# A helical minibinder against tRNA 2-thiouridine synthesizing protein A

The target is tRNA 2-thiouridine synthesizing protein A from Desulfonatronum, or possibly one domain of it.

Target sequence: MEILTMETRTMQETHPSEWEFDEEFDGGEETCGRVIINLYTYLLPMPPGTKVLLISKDPAAHIEFPAWCRMTKNTLLDKRHPYYLIEYKPELKKE

Starting binder sequence: SDDDDDEEIIDAVVALKFYKDLIDYVRRNGPKNRRRLRIIVEQLSIFTPYLIDKLLRLLAKKNQ

The two are predicted to dock like this:
């Protein structure tokens, strides 16, 4: 219900404290489509299972990054805009 | 189920938007960085069959 959270009630400077992650990636205010270029590149050398805290202020992020995870077969573990916790699972890289 | 159908529509729309964003990036930045261009092509290769599959599924469901 408090979706828009007018004034972003907890547009926090930090993510939820219980989140565990290995890497942090700041997408800033770039569109999701541009962020995925750099995010994909960033994750390529990472081992499977790497958890990344993605930061994205793009208003579409809450829709587009879950879809990106489904397309790329990465796992979206949790989200609380502008924070997205992603587990890298490059099944295609296993070969 | 209706939830699966909604998600497939959302995913297809997002895939199209990603396609547009990646192509626009290439138009603006061209061949300035061949490594980035290769990465973009790799992502498009992931999105293309995904998008085609979702669009075909949506067409099949409209025949119902």
């Amino acid at each position: 219900m408090e979706i828009l959270t007018m004034e972003t009630r907890t547009m926090q400077e930090t993510h939820p404290s219980e989140w565990e992650f290995d890497e942090e990636f700041d997408g800033g205010e770039e569109t999701c489509g541009r962020v995925i270029i750099n995010l994909y590149t960033y994750l390529l050398p990472m081992p499977p299972g790497t958890k990344v805290l993605l930061i994205s202020k793009d208003p579409a992020a809450h829709i587009e990054f879950p879809a990106w995870c489904r397309m790329t077969k990465n796992t979206l573990l949790d989200k609380r805009h502008p924070y997205y916790l992603i587990e890298y699972k490059p099944e295609l890289k296993k070969e | 189920s209706d939830d699966d159908d909604d998600e497939e529509i959302i995913d297809a729309v997002v895939a199209l938007k990603f396609y547009k964003d990646l192509i626009d990036y290439v138009r603006r930045n061209g061949p300035k960085n061949r490594r980035r261009l290769r990465i973009i092509v790799e992502q498009l290769s992931i999105f293309t069959p995904y998008l085609i599959d979702k669009l075909l599924r949506l067409l099949a469901k409209k025949n119902q």

The site on the target is mostly helical. Its I36, I37, Y40, A67, W68 and M71 form a largely hydrophobic surface, accompanied by the charged R34, E64 and R70. The 64-residue binder meets this site with two helices.

All structures and binding outcomes described here are computed rather than measured. Each design makes one change to the parent, meaning the best design so far, and is compared with it.

## Hydrophobic contacts of the two helices

The first change, V14W in helix 1, is predicted to diminish binding greatly. In the parent, valine sits against the target's E64, A67 and M71, but with tryptophan the binder cannot be placed reliably. The indole ring is probably too large for a space that suits a small, branched side chain.

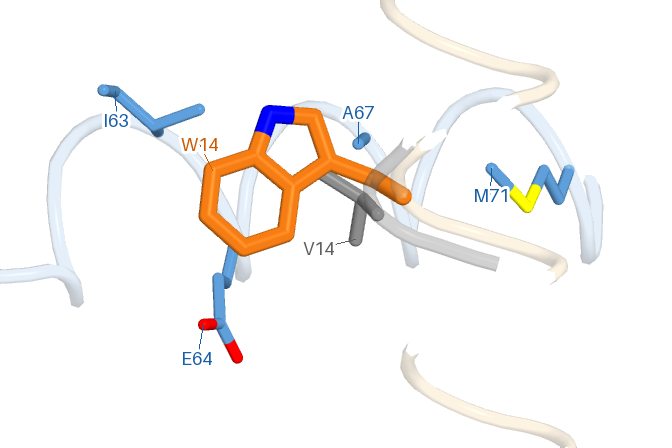
V14W is shown with the old side chain in gray, the new one in orange, and target residues I63, E64, A67 and M71 in blue. In every panel, a dashed line is a polar contact in that particular model; the discussion ignores those that don't recur across predictions.

In helix 2, I40V leaves predicted binding about the same. Valine is one carbon smaller than isoleucine yet still reaches the target's I37, although the binder's Q43 loses its packing against target I36. The trim appears tolerable, but it is not kept.

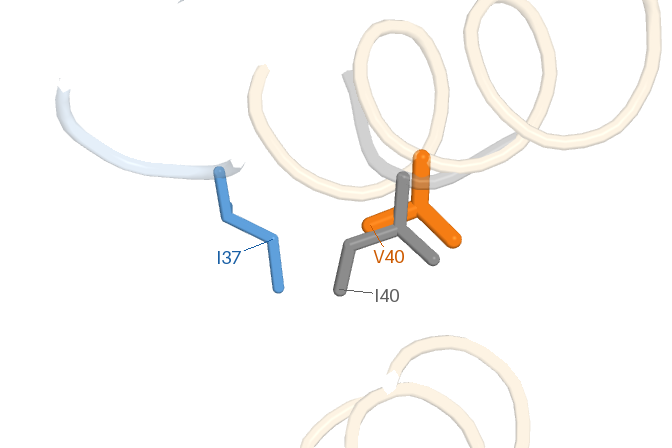
I40V is shown beside target residue I37.

The L22R design comes out far behind in the prediction. The parent's leucine, in helix 1, rests against target I37, whereas the arginine design has no dependable binding mode. A likely reason is the cost of drawing a long, charged side chain out of water onto a nonpolar surface.

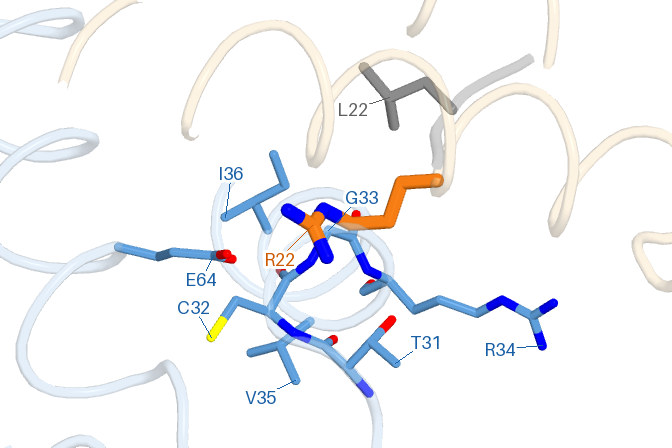
L22R is laid onto the parent's pose, near target residues including G33, R34, I36 and E64.

With I39Y, the binder is predicted to bind more weakly. Isoleucine at this helix 2 position touches the target's Y40, T41 and L44. The tyrosine design's placement is uncertain, so a poor fit of the larger, rigid ring among those residues is only an inference.

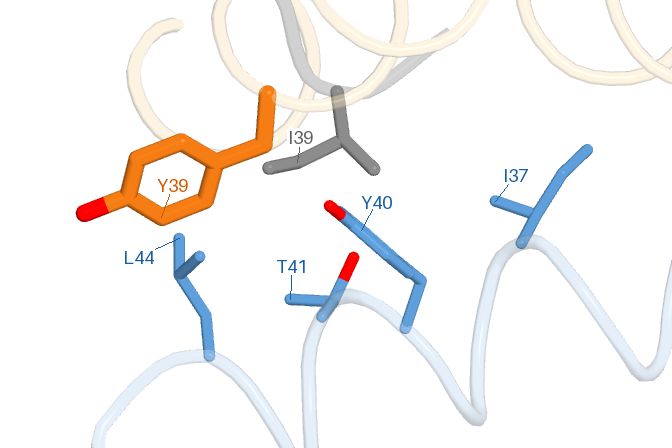
I39Y is shown with target residues I37, Y40, T41 and L44.

Back in helix 1, V14Y is predicted to diminish binding sharply. Valine's fit against target E64, A67 and M71 again gives way to a poorly defined complex. Two aromatic replacements with the same result suggest that room here is limited, and the starting design remains the parent.

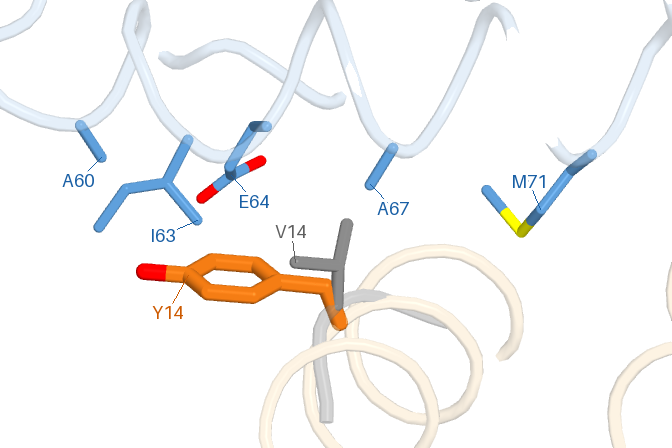
V14Y is shown with target residues A60, I63, E64, A67 and M71.

## Charged positions on helix 1

R28K comes out about level with the parent in the prediction. The binder's arginine lies near another positive charge, the target's R34, while lysine makes no lasting contact with the target. The change preserves the charge, which may be why it matters little, and it is not carried forward.

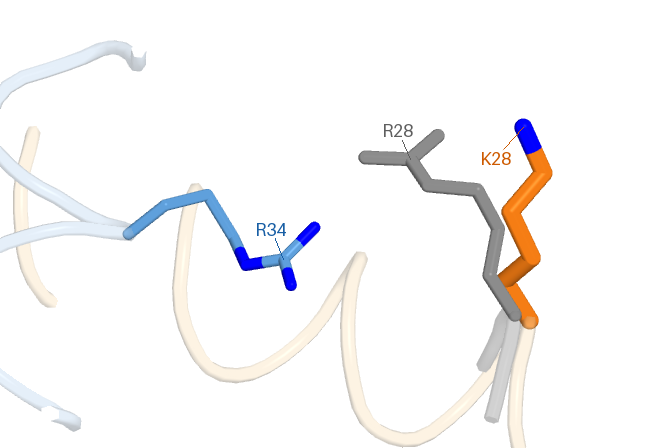
R28K is shown beside target residue R34.

E8K is predicted to boost binding greatly, and this design becomes the parent. Neither glutamate nor lysine touches the target consistently, so direct contacts do not explain the gain. Position 8 follows a run of acidic binder residues, and a positive charge there might ease repulsion within the helix or alter longer-range electrostatics with the target.

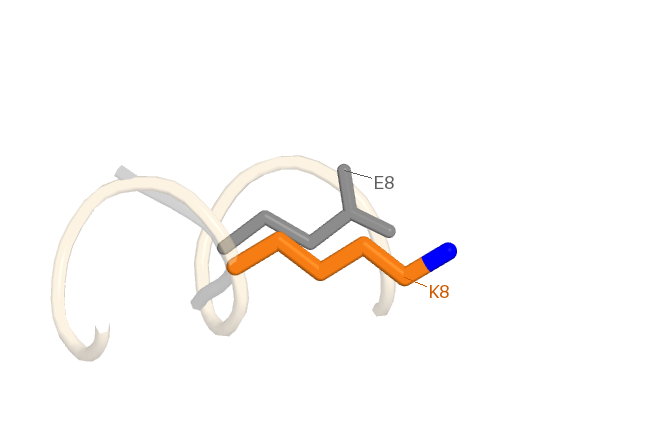
E8K is shown with no target residue close enough to be drawn.

## The binding face of helix 2

Y50F makes little difference to predicted binding. Either ring lies against the target's M71, suggesting that the tyrosine hydroxyl adds little to this contact. The parent keeps Y50.

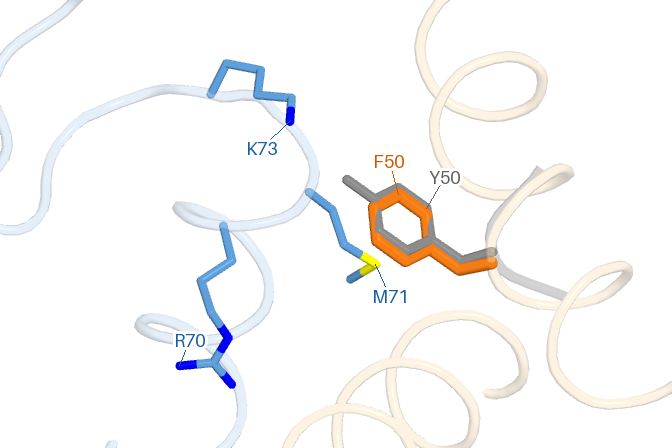
Y50F is shown with target residues R70, M71 and K73.

The I39L design is predicted to bind more tightly. In the E8K parent, isoleucine meets target Y40 and L44, while leucine meets both and also T41, a contact seen in the starting design. Leucine has the same size as isoleucine but branches farther from the backbone, so it may follow this surface better without the bulk of tyrosine. It is also generally better suited to a helix. The parent now carries E8K/I39L.

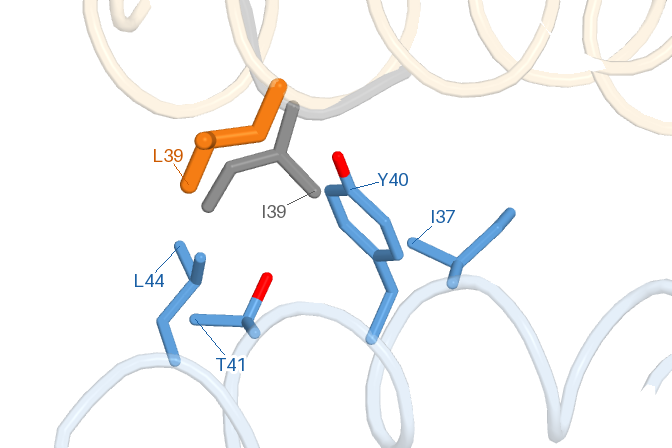
I39L is shown with target residues I37, Y40, T41 and L44.

Q43L falls far behind this parent in the prediction. Glutamine nestles against the target's I36 and Y40, and forms hydrogen bonds to W68 and to the backbone of I36. With leucine, no trustworthy arrangement of the complex emerges. Its side chain is similar in size but cannot form hydrogen bonds, which points to a need for a polar group within this hydrophobic patch.

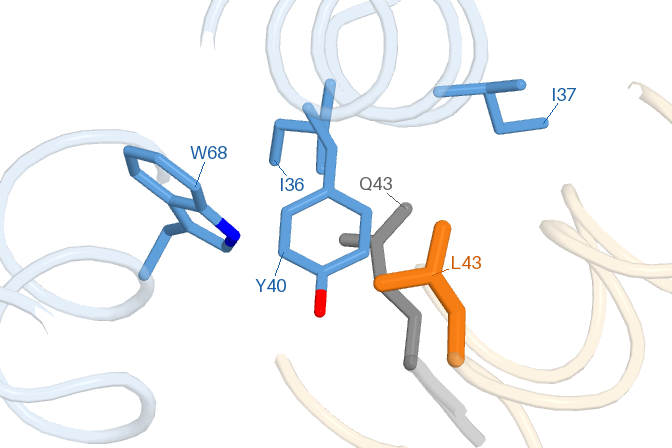
Q43L is shown with target residues I36, I37, Y40 and W68.

One turn along the helix, F47N is predicted to diminish binding severely. Phenylalanine covers target I36, W68 and M71, and the position of the binder becomes uncertain when asparagine replaces it. A short, polar amide presumably cannot supply the broad nonpolar surface that these residues favor.

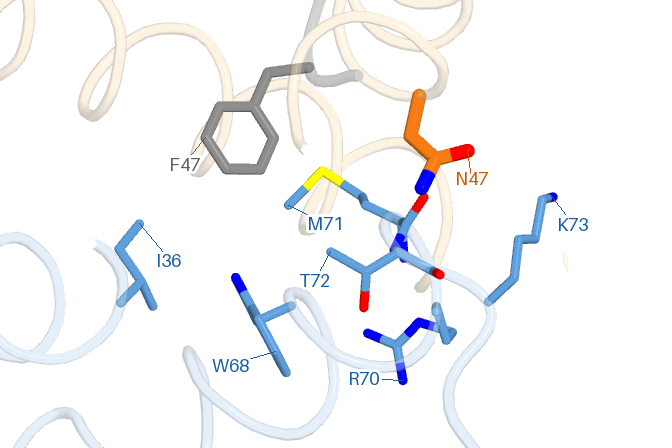
F47N is laid onto the parent's pose, near target residues including I36, W68 and M71.

## The central patch and its rim

The F18L design is predicted to bind much more weakly. From helix 1, phenylalanine spans the target's C32, G33, I36, E64, W68 and M71, of which leucine retains only C32, I36 and W68. Elsewhere, the binder's L22 parts from target I36, its Q43 loses the hydrogen bond to the I36 backbone, and its I46 leaves target Y40. A new contact between binder R36 and target I37 does not appear to compensate. Hydrophobicity alone thus seems insufficient at position 18, where the ring may help seat both helices.

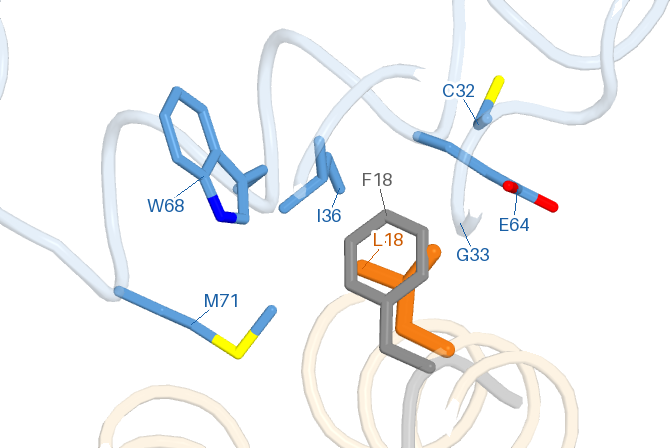
F18L is shown with target residues C32, G33, I36, E64, W68 and M71.

Predicted binding is essentially unchanged by R36K in helix 2. Arginine forms a hydrogen bond to the target's N38, whereas lysine only grazes I37 and N38. That bond apparently contributes little, as is common where water can compete for polar groups. The parent retains arginine.

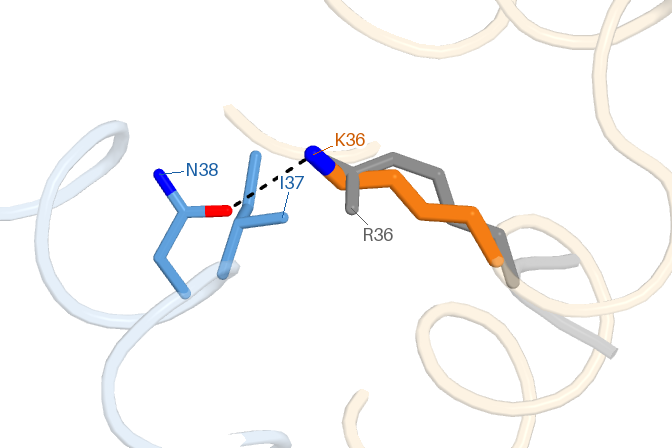
R36K is shown beside target residues I37 and N38.

V14T comes out behind in the prediction. Threonine has nearly the shape of valine and touches the same target residues, E64, A67 and M71, so no lost partner accounts for the result. It does replace a methyl group with a hydroxyl, which may be costly to bury. Together with the aromatic changes, this suggests that position 14 needs to be both compact and nonpolar.

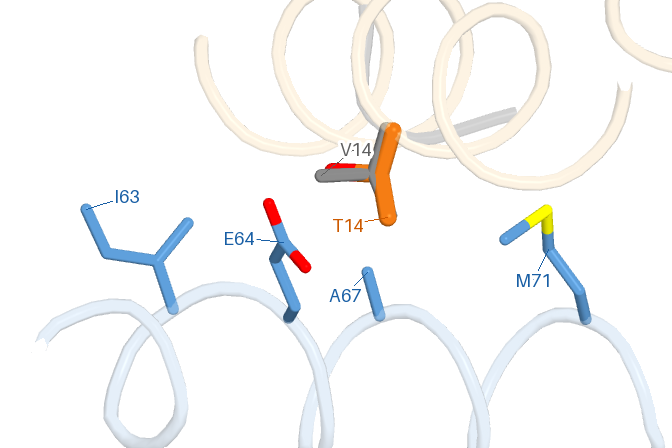
V14T is shown with target residues I63, E64, A67 and M71.

L22Y is predicted to diminish binding by a large margin. Tyrosine touches target I36 and I37, just as leucine does in the current parent, but the surrounding interface shifts. The binder's D21 gains hydrogen bonds to target T31 and the G33 backbone, while its R28 comes near the like charge of target R34. Packing is lost between binder V14 and target M71 and between binder E42 and target Y40, and binder Q43 no longer bonds to the target's I36 backbone. Tyrosine, like arginine, may be too long and polar for this position, and new hydrogen bonds need not mean a better interface.

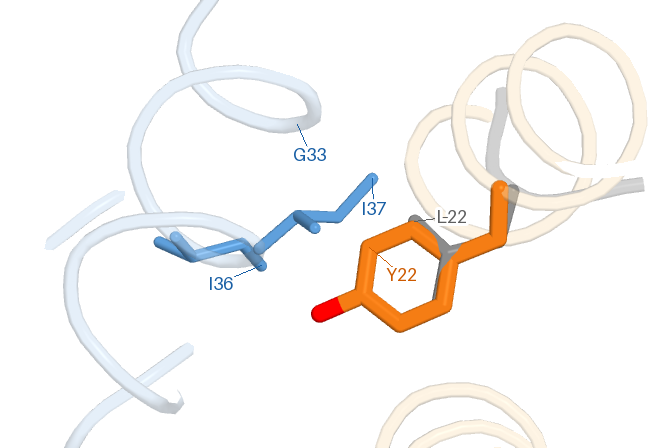
L22Y is shown with target residues G33, I36 and I37.

With Q43V, the design is predicted to bind far more weakly. Valine keeps the contact with target Y40 but gives up glutamine's packing against I36 and its hydrogen bonds to W68 and the I36 backbone. The binder's L22 and L39 also lose touch with target I36 and L44, respectively, and its E42 loses a hydrogen bond to target Y40. Leucine and valine differ in size yet both fare badly here, so the missing amide is the likeliest shared cause.

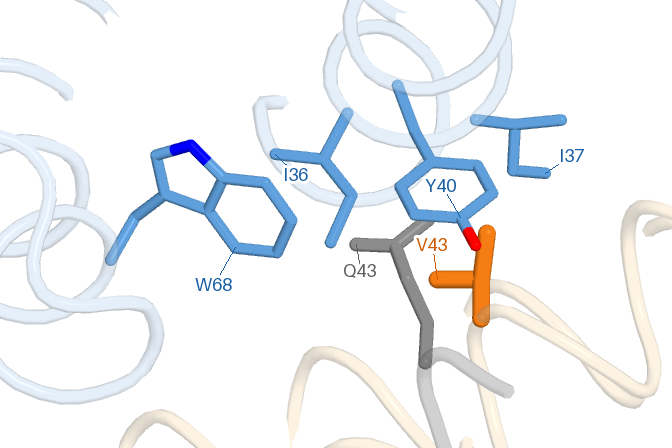
Q43V is shown with target residues I36, I37, Y40 and W68.

## The interface as a whole

The best design is E8K/I39L, which is predicted to bind much more tightly than the starting binder.

Final binder sequence: SDDDDDEKIIDAVVALKFYKDLIDYVRRNGPKNRRRLRLIVEQLSIFTPYLIDKLLRLLAKKNQ

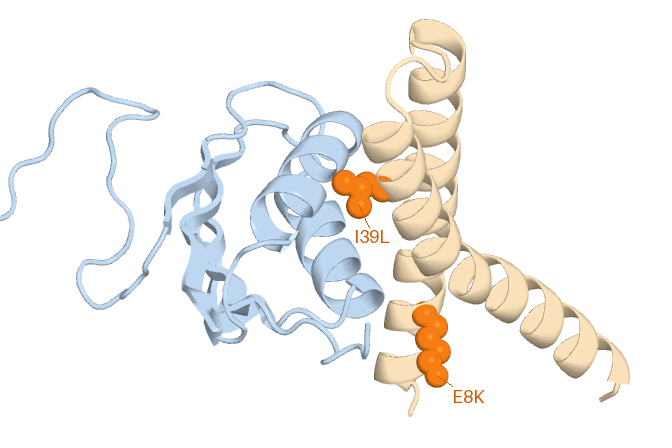
The whole final complex is shown with the target in pale blue, the binder in pale orange, and the side chains changed by E8K/I39L as orange spheres.

The predictions favor a binder that covers the target's I36, W68 and M71 with aromatic rings at positions 18 and 47, and uses glutamine at 43 to form hydrogen bonds to target W68 and the I36 backbone. Around this center they favor aliphatic side chains of well-matched size: valine at 14 against target A67 and M71, leucine at 22 against I36 and I37, and leucine at 39 against Y40, T41 and L44. Away from direct contact, lysine is strongly preferred to glutamate at position 8.

The modelled salt bridges from binder E7 and D11 to target R70, and from binder K17 to target E64, are present in both the starting and final designs, though no change tests them. Conservative changes at binder positions 28, 36, 40 and 50 have little predicted effect. The changes to avoid, according to the predictions, are aromatic bulk at 14, 22 or 39, added polarity at 14, 22 or 47, loss of the ring at 18 or 47, and an aliphatic side chain in place of the amide at 43.